# Substitutions in a minibinder against a Methanomicrobiales zinc-binding protein

Target, a zinc-binding protein from Methanomicrobiales: MHLDSDTALVTCSGISNTGKLTTKVSDALHRRCPGIIECSLAARSDPEKLRDVLAHAKRIVIIDGCSDCCGRKKLKEHGYDPDIHVIATECGIVKNGMEDPRFDEIELLTSVVREKLR

Starting minibinder: QVYPVFASIDSFDATFTDENGKEYRIRIEDKLMTLEGRTVEIKEFAIVYEDDNQIEYVGMYETDNRQKHLELIYFKDTGKLKVWLEQ

Structure prediction before any mutation:
Amino acid sequence: MHLDSDTALVTCSGISNTGKLTTKVSDALHRRCPGIIECSLAARSDPEKLRDVLAHAKRIVIIDGCSDCCGRKKLKEHGYDPDIHVIATECGIVKNGMEDPRFDEIELLTSVVREKLR
Amino acid sequence: QVYPVFASIDSFDATFTDENGKEYRIRIEDKLMTLEGRTVEIKEFAIVYEDDNQIEYVGMYETDNRQKHLELIYFKDTGKLKVWLEQ
């Protein structure tokens, strides 16, 4: 049984390796789980668009790159809390500069988020 | 078990249909992938997800001196394969 649509995915999408990782994971989830995630965008997107997406979502998922939790903080500014919050560095991924995310990091984080969406 | 990527497949042979209905054959053997008559080297290839309905594979291939990702989703009920290749 897969979950219903109308899940909104918000990513920190920063420039660090773990920030870039959140973007890559969002892209992978859209390709592999198209019926589960209705809309995705970066937390730093246009505030009006972000608010509109959050207001219409049945479930809000945030992927943050690190414990700074930029994505979660941005949601809080709009008055929302995530239903699911994943932090890449808490999954064992090391924040390290602005390197491109590794293949194994993308797959690990994608797997973690997918399990939580079940 | 949060890190499941170690499964790998030495060979794979399947057909898939793209979004336009065109059929392709993808074959992977000895880390060589043949698609549309082109043969490239696969750097990694593993099963990353499986349930009663589908098997998902990921890997990397090299073209134009860049490593790019590939993703395959095999649907058990139809026998079809969805293919995504990073541009």

All structures here are computer models, and every binding outcome is predicted from them rather than measured.

## E56D, E71R and K82R

The mutant with E56D, E71R and K82R was predicted to bind far more weakly than the starting design and had no reliable pose. Binder Glu56 (strand 6) and Glu71 (strand 7) had formed salt bridges, the first with target Arg114 and the second with Arg31 and Arg32. Binder Lys82 (strand 8) had hydrogen-bonded to Arg31's backbone. Placing arginine opposite arginines was a plausible culprit.

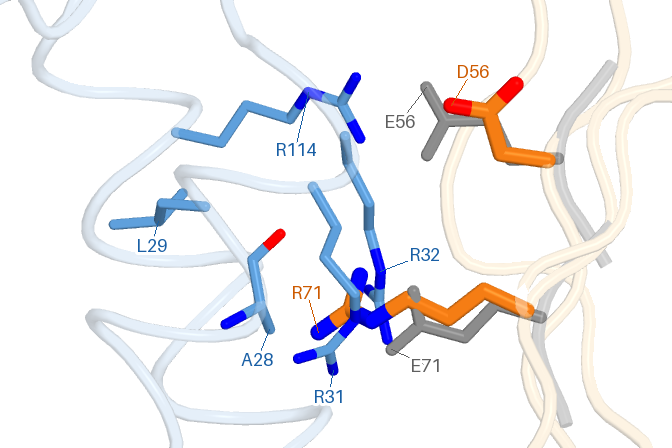
E71R and E56D overlaid on the earlier pose near target Arg31, Arg32 and Arg114, with old side chains gray, new ones orange and target residues blue. These views use one predicted model apiece and draw its polar contacts as dashes; some don't hold up in repeat predictions, and the text doesn't count them.

## Y49A, G59R and E86Q

Applied to the starting design, Y49A, G59R and E86Q were predicted to be very detrimental, leaving no dependable pose. Binder Tyr49 (strand 5) had rested against target Arg114, a contact alanine could hardly replace. Binder Gly59 (strand 6) and loop residue Glu86 had only grazed target Phe103 and Lys24, respectively.

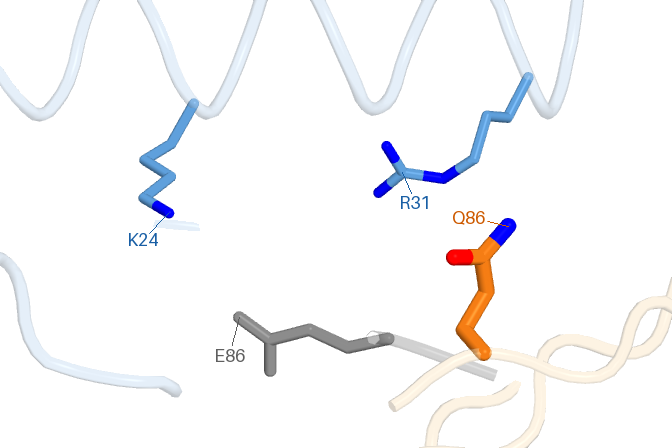
E86Q overlaid on the earlier pose beside target Lys24 and Arg31.

## E44I, H69K and I73E

Together, E44I, H69K and I73E greatly weakened predicted binding, and the placement became uncertain. Binder Glu44 (strand 5) and His69 (strand 7) had lain against target Phe103, and binder Ile73 against target Arg32. Glutamate near that arginine looked reasonable by charge, but its own effect could not be separated.

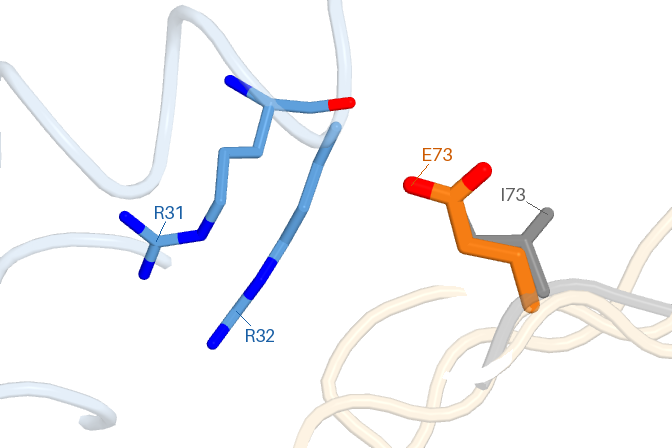
I73E overlaid on the earlier pose near target Arg31 and Arg32.

## V2A, Y3F and G59I

With V2A, Y3F and G59I, expected affinity fell sharply and no trustworthy complex emerged. In the binder's N-terminal loop, Val2 had made no lasting contact, while Tyr3 had leaned on target Asp104 and Leu108. The loop changes were modest, so the bulk added at binder position 59 was one suspect.

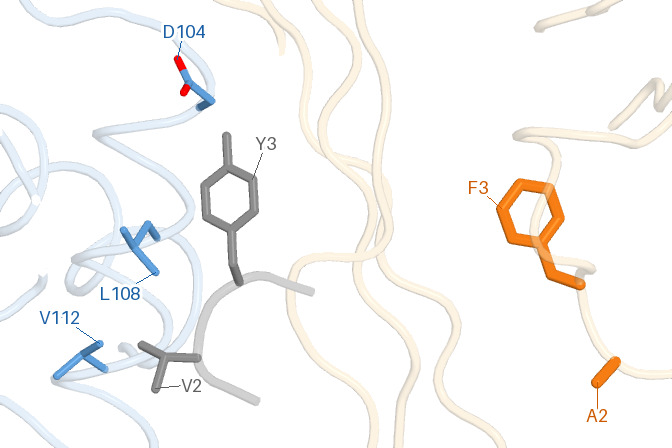
Y3F and V2A overlaid on the earlier pose near target Asp104, Leu108 and Val112.

## Y49F

The call for Y49F was that predicted binding stayed about flat, so it was not kept. Binder Phe49 lay against target Arg114 just as tyrosine had, suggesting that the hydroxyl contributed little.

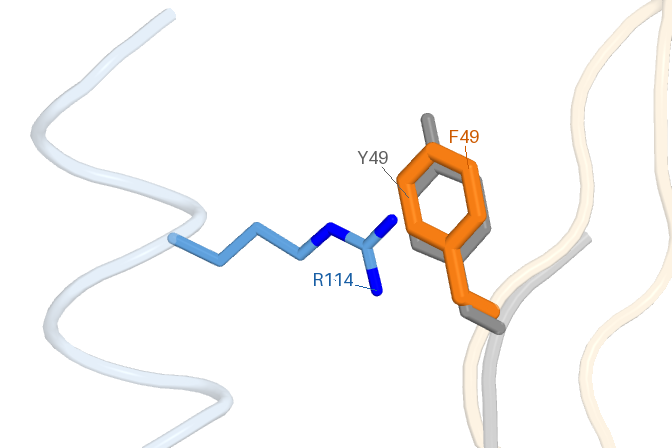
Y49F beside target Arg114.

## G59A

The predicted effect of G59A on affinity was strongly beneficial, and this mutant became the current lead. Like glycine, binder Ala59 only brushed target Phe103, but the pose shifted. In the binder's loop, Pro4 gained contact with target Glu107, and Phe6 with Phe103 and Asp104. Binder Tyr3 left target Asp104 and Leu108, and binder Lys82 lost its hydrogen bond.

Alanine may have steadied the strand, being less flexible than glycine, without the bulk of the arginine or isoleucine tried earlier.

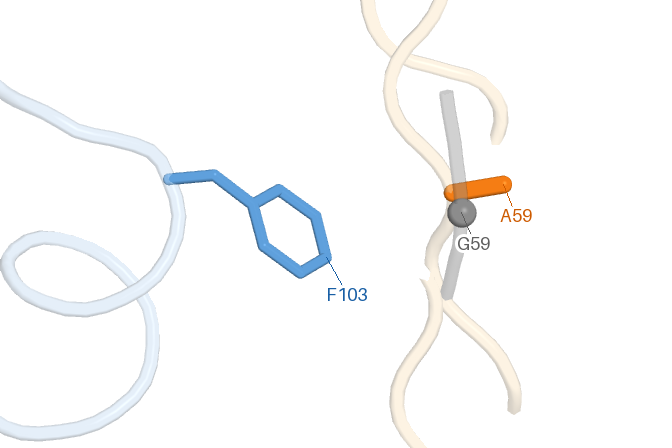
G59A beside target Phe103.

## I47H, V58A and R66K

The binder with I47H, V58A and R66K was a stronger predicted hit than the current lead and replaced it. Binder Ala58 (strand 6) kept valine's contacts with target Phe103 and Glu107, while binder positions 47 and 66 had no steady contact before or after. A smaller side chain may have let the sheet sit closer, but the contacts did not explain the gain.

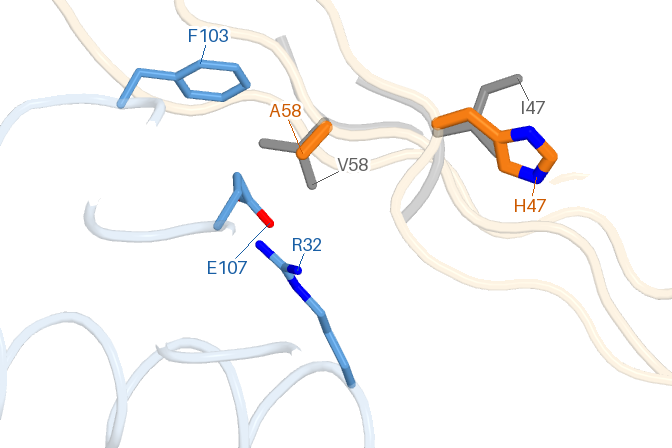
V58A and I47H with target Arg32, Phe103 and Glu107.

## V48L, E71A and K82R

Applied to the current lead, V48L, E71A and K82R were predicted to harm binding severely, with no credible pose. Binder Val48 (strand 5) had sat against target Glu107, and binder Lys82 had only skimmed target Arg31. Alanine could not reproduce binder Glu71's salt bridges to target Arg31 and Arg32, a likely cost.

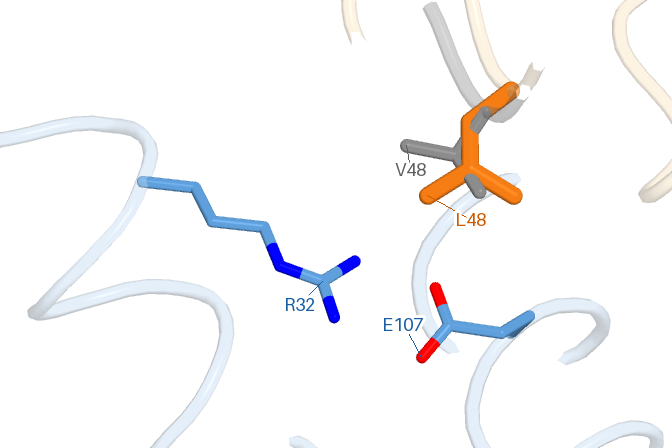
V48L with target Arg32 and Glu107.

## R25T, E44R and M60A

R25T, E44R and M60A strengthened modeled binding, and all were carried into the new lead. Binder Glu44 had sat near the like charge of target Asp104; Arg44 formed a salt bridge with it and still touched Phe103. Binder Ala60 (strand 6) retained methionine's contact with target Phe103, and binder position 25 stayed off the interface. Turning repulsion into attraction was the likeliest explanation, though it was not tested alone.

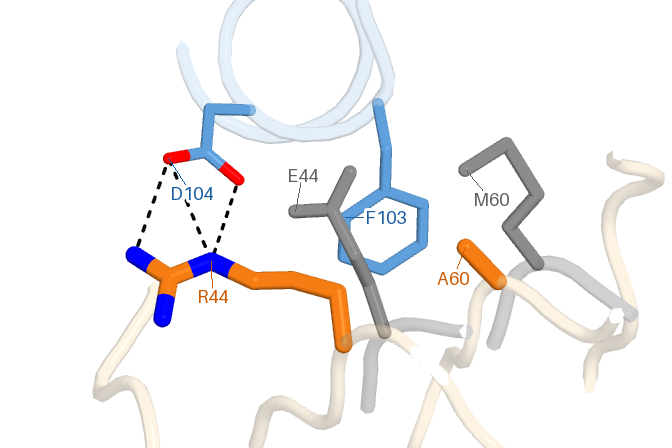
E44R and M60A beside target Phe103 and Asp104.

## Y49I, E50V and E71D

With Y49I, E50V and E71D, affinity was expected to drop steeply, and the pose was unresolved. The binder lost the ring facing target Arg114, while its Glu50 had made no stable contact. Aspartate preserved the charge at binder position 71 but may have been too short to engage target Arg31 and Arg32.

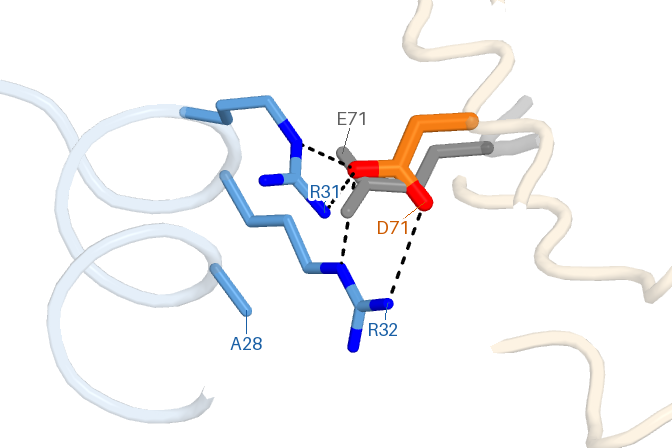
E71D near target Ala28, Arg31 and Arg32.

## E56V, E71P and E86Y

For E56V, E71P and E86Y, predicted binding was far down, without a convincing pose. These binder glutamates had formed salt bridges with target Arg114, the Arg31/Arg32 pair and Lys24, respectively. Every replacement was uncharged, and proline may also have disrupted strand 7.

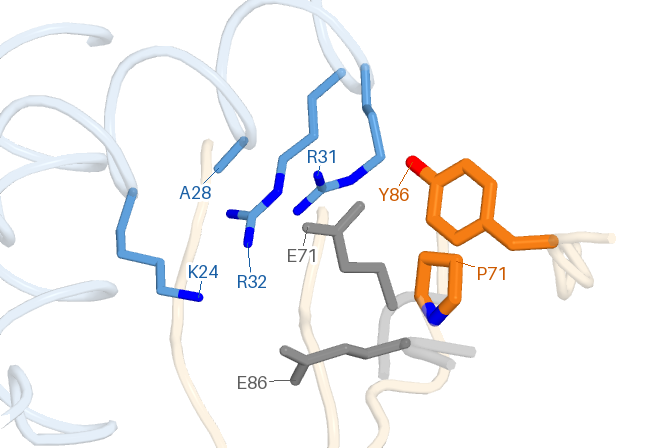
E71P and E86Y overlaid on the earlier pose near target Lys24, Arg31 and Arg32.

## Y3M, F6L and Y49M

The computed effect of Y3M, F6L and Y49M on affinity was strongly detrimental. Binder Met3 lost tyrosine's faint contact with target Ser111, Leu6 no longer held target Phe103 and Asp104, and Met49 only grazed target Arg114. Binder Pro4 and Val48 also came away from target Leu108 and Glu107, respectively. Aliphatic chains apparently replaced at least one of these rings poorly.

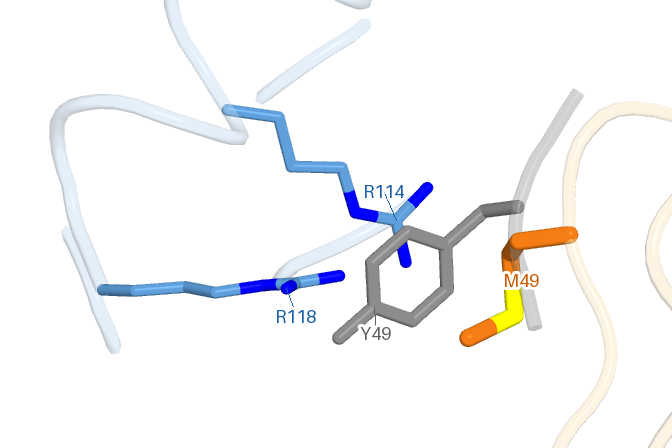
Y49M near target Arg114 and Arg118.

## F6K

The F6K mutant was a far weaker predicted hit than the current lead. Binder Lys6 made no steady contact where phenylalanine had met target Phe103 and Asp104, despite the chance to pair with that aspartate. Binder Pro4 also lost target Glu107 and Leu108. Since leucine had likewise lost contact here, the ring probably anchored the loop.

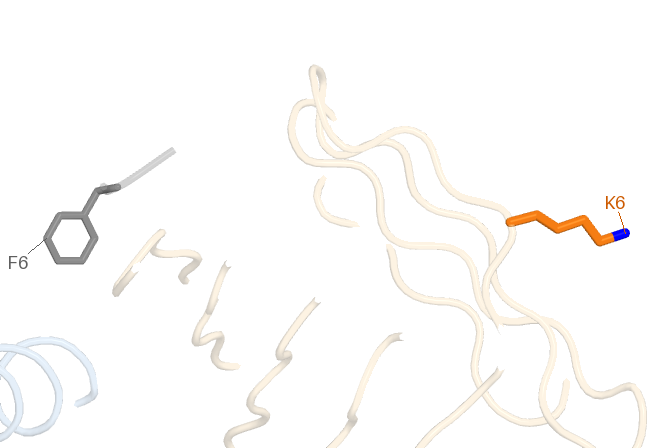
F6K, with the old binder overlaid on the new pose and no target residue close enough to draw.

## F45N

Applied alone, F45N was predicted to be highly detrimental. Binder Asn45 (strand 5) touched target Phe103 more than phenylalanine had. New contacts also linked binder His47 to target Glu107, and binder Gln54 and Glu56 to target Arg32. However, binder Pro4 lost target Glu107 and Leu108, and binder Phe6 lost target Phe103. Phe45 may have supported the binder's own structure and thereby positioned the loop.

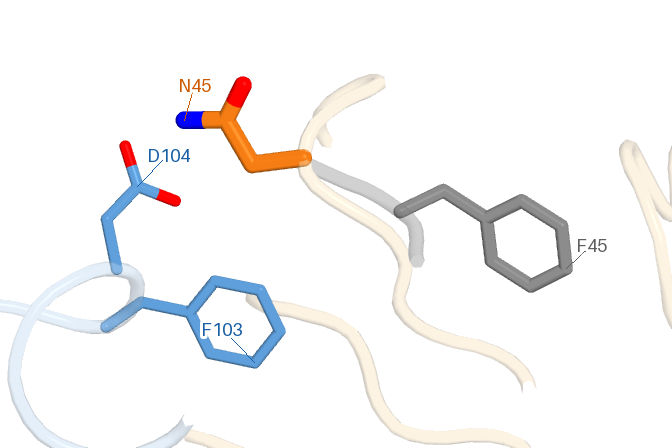
F45N beside target Phe103 and Asp104.

## V48Y, E71V and W84F

V48Y, E71V and W84F weakened predicted binding greatly and left the docking uncertain. Binder Val48 had touched target Glu107, and binder Trp84 (strand 8) had lain against target Arg31. Crowding from tyrosine, a smaller ring at 84 or the removal of binder Glu71's salt bridges could each have contributed.

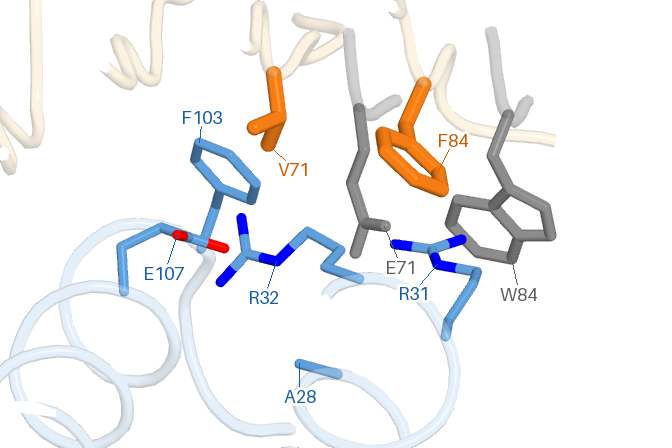
E71V and W84F with target Arg31, Arg32, Phe103 and Glu107.

## H47V, H69Q and W84K

With H47V, H69Q and W84K, expected affinity decreased sharply, and no pose could be trusted. Binder His47 had lacked steady contacts, but His69 and Trp84 had met target Phe103 and Arg31, respectively. Both contacting rings were removed, and lysine may have repelled that arginine.

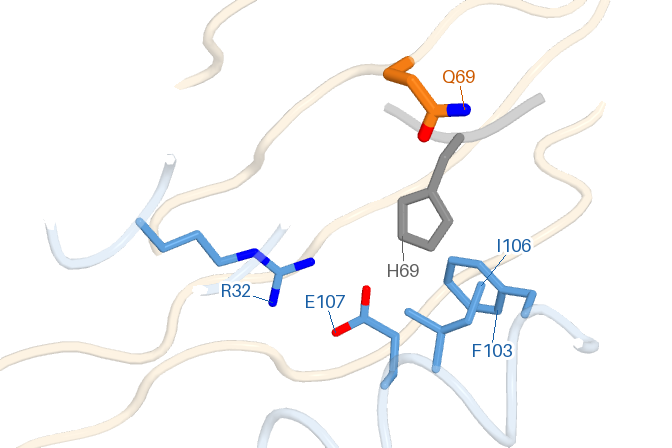
H69Q overlaid on the earlier pose near target Phe103, Ile106 and Glu107.

## Y3N, W84E and E86Y

The prediction for Y3N, W84E and E86Y put binding far down, with no reliable placement. Binder Tyr3 had only brushed target Ser111, so the likelier losses were binder Trp84's broad surface against target Arg31 and binder Glu86's salt bridge to target Lys24.

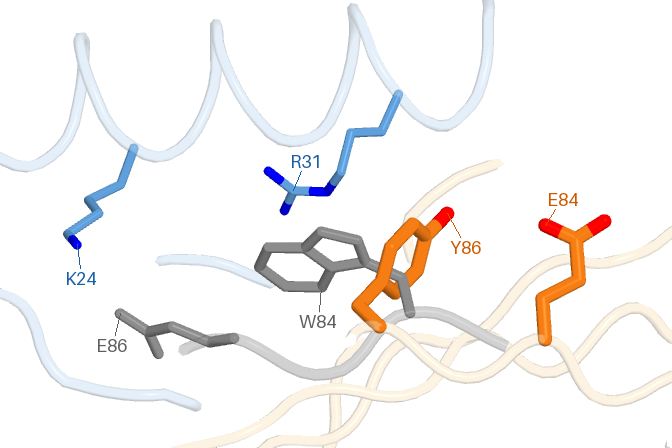
E86Y and W84E overlaid on the earlier pose near target Lys24 and Arg31.

## F45L, E56K and K82L

The modeled effect of F45L, E56K and K82L on affinity was severely detrimental, and the pose was undetermined. Binder Phe45 had made only slight contact with target Phe103. Lysine reversed the charge that had paired binder Glu56 with target Arg114, and leucine could not supply the hydrogen bond that binder Lys82 again made to target Arg31's backbone.

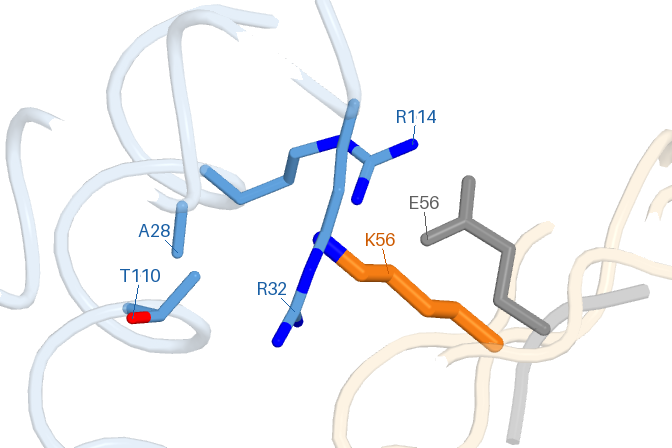
E56K overlaid on the earlier pose near target Arg32, Thr110 and Arg114.

## The final design and what this target wants

The best design carried R25T, E44R, I47H, V58A, G59A, M60A and R66K. It had a confidently modeled interface and was predicted to bind far better than the starting design.

Final minibinder: QVYPVFASIDSFDATFTDENGKEYTIRIEDKLMTLEGRTVEIKRFAHVYEDDNQIEYAAAYETDNKQKHLELIYFKDTGKLKVWLEQ

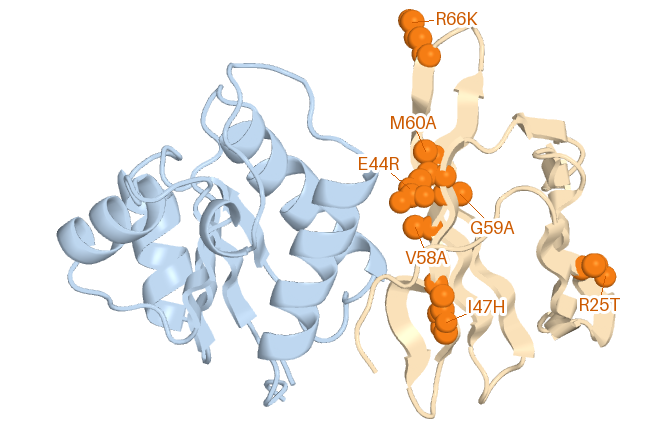
The final complex, with the target pale blue, the binder pale orange and side chains that differ from the start as orange spheres.

Around the target's helical Phe103, Asp104, Glu107 and Leu108, the predictions favored a close-fitting binder surface: alanines at 46, 58 and 60, plus Val48, His69, Pro4 and Phe6, with Arg44 complementing Asp104. Single substitutions gave the clearest evidence, supporting alanine at binder position 59 and phenylalanine at 6 and 45.

Opposite the target's basic residues, the predictions favored acids alongside hydrophobic side chains. Binder Glu56 and tyrosine or phenylalanine at 49 served target Arg114. Binder Glu71, Ile73, Lys82 and Trp84 engaged target Arg31 and Arg32, and binder Glu86 paired with target Lys24.

The predictions argued against shortening, neutralizing or reversing those glutamates, adding bulk at binder position 59, or removing the contacting rings. Apart from Phe6, those warnings came from combined substitutions, so each position's share remained uncertain.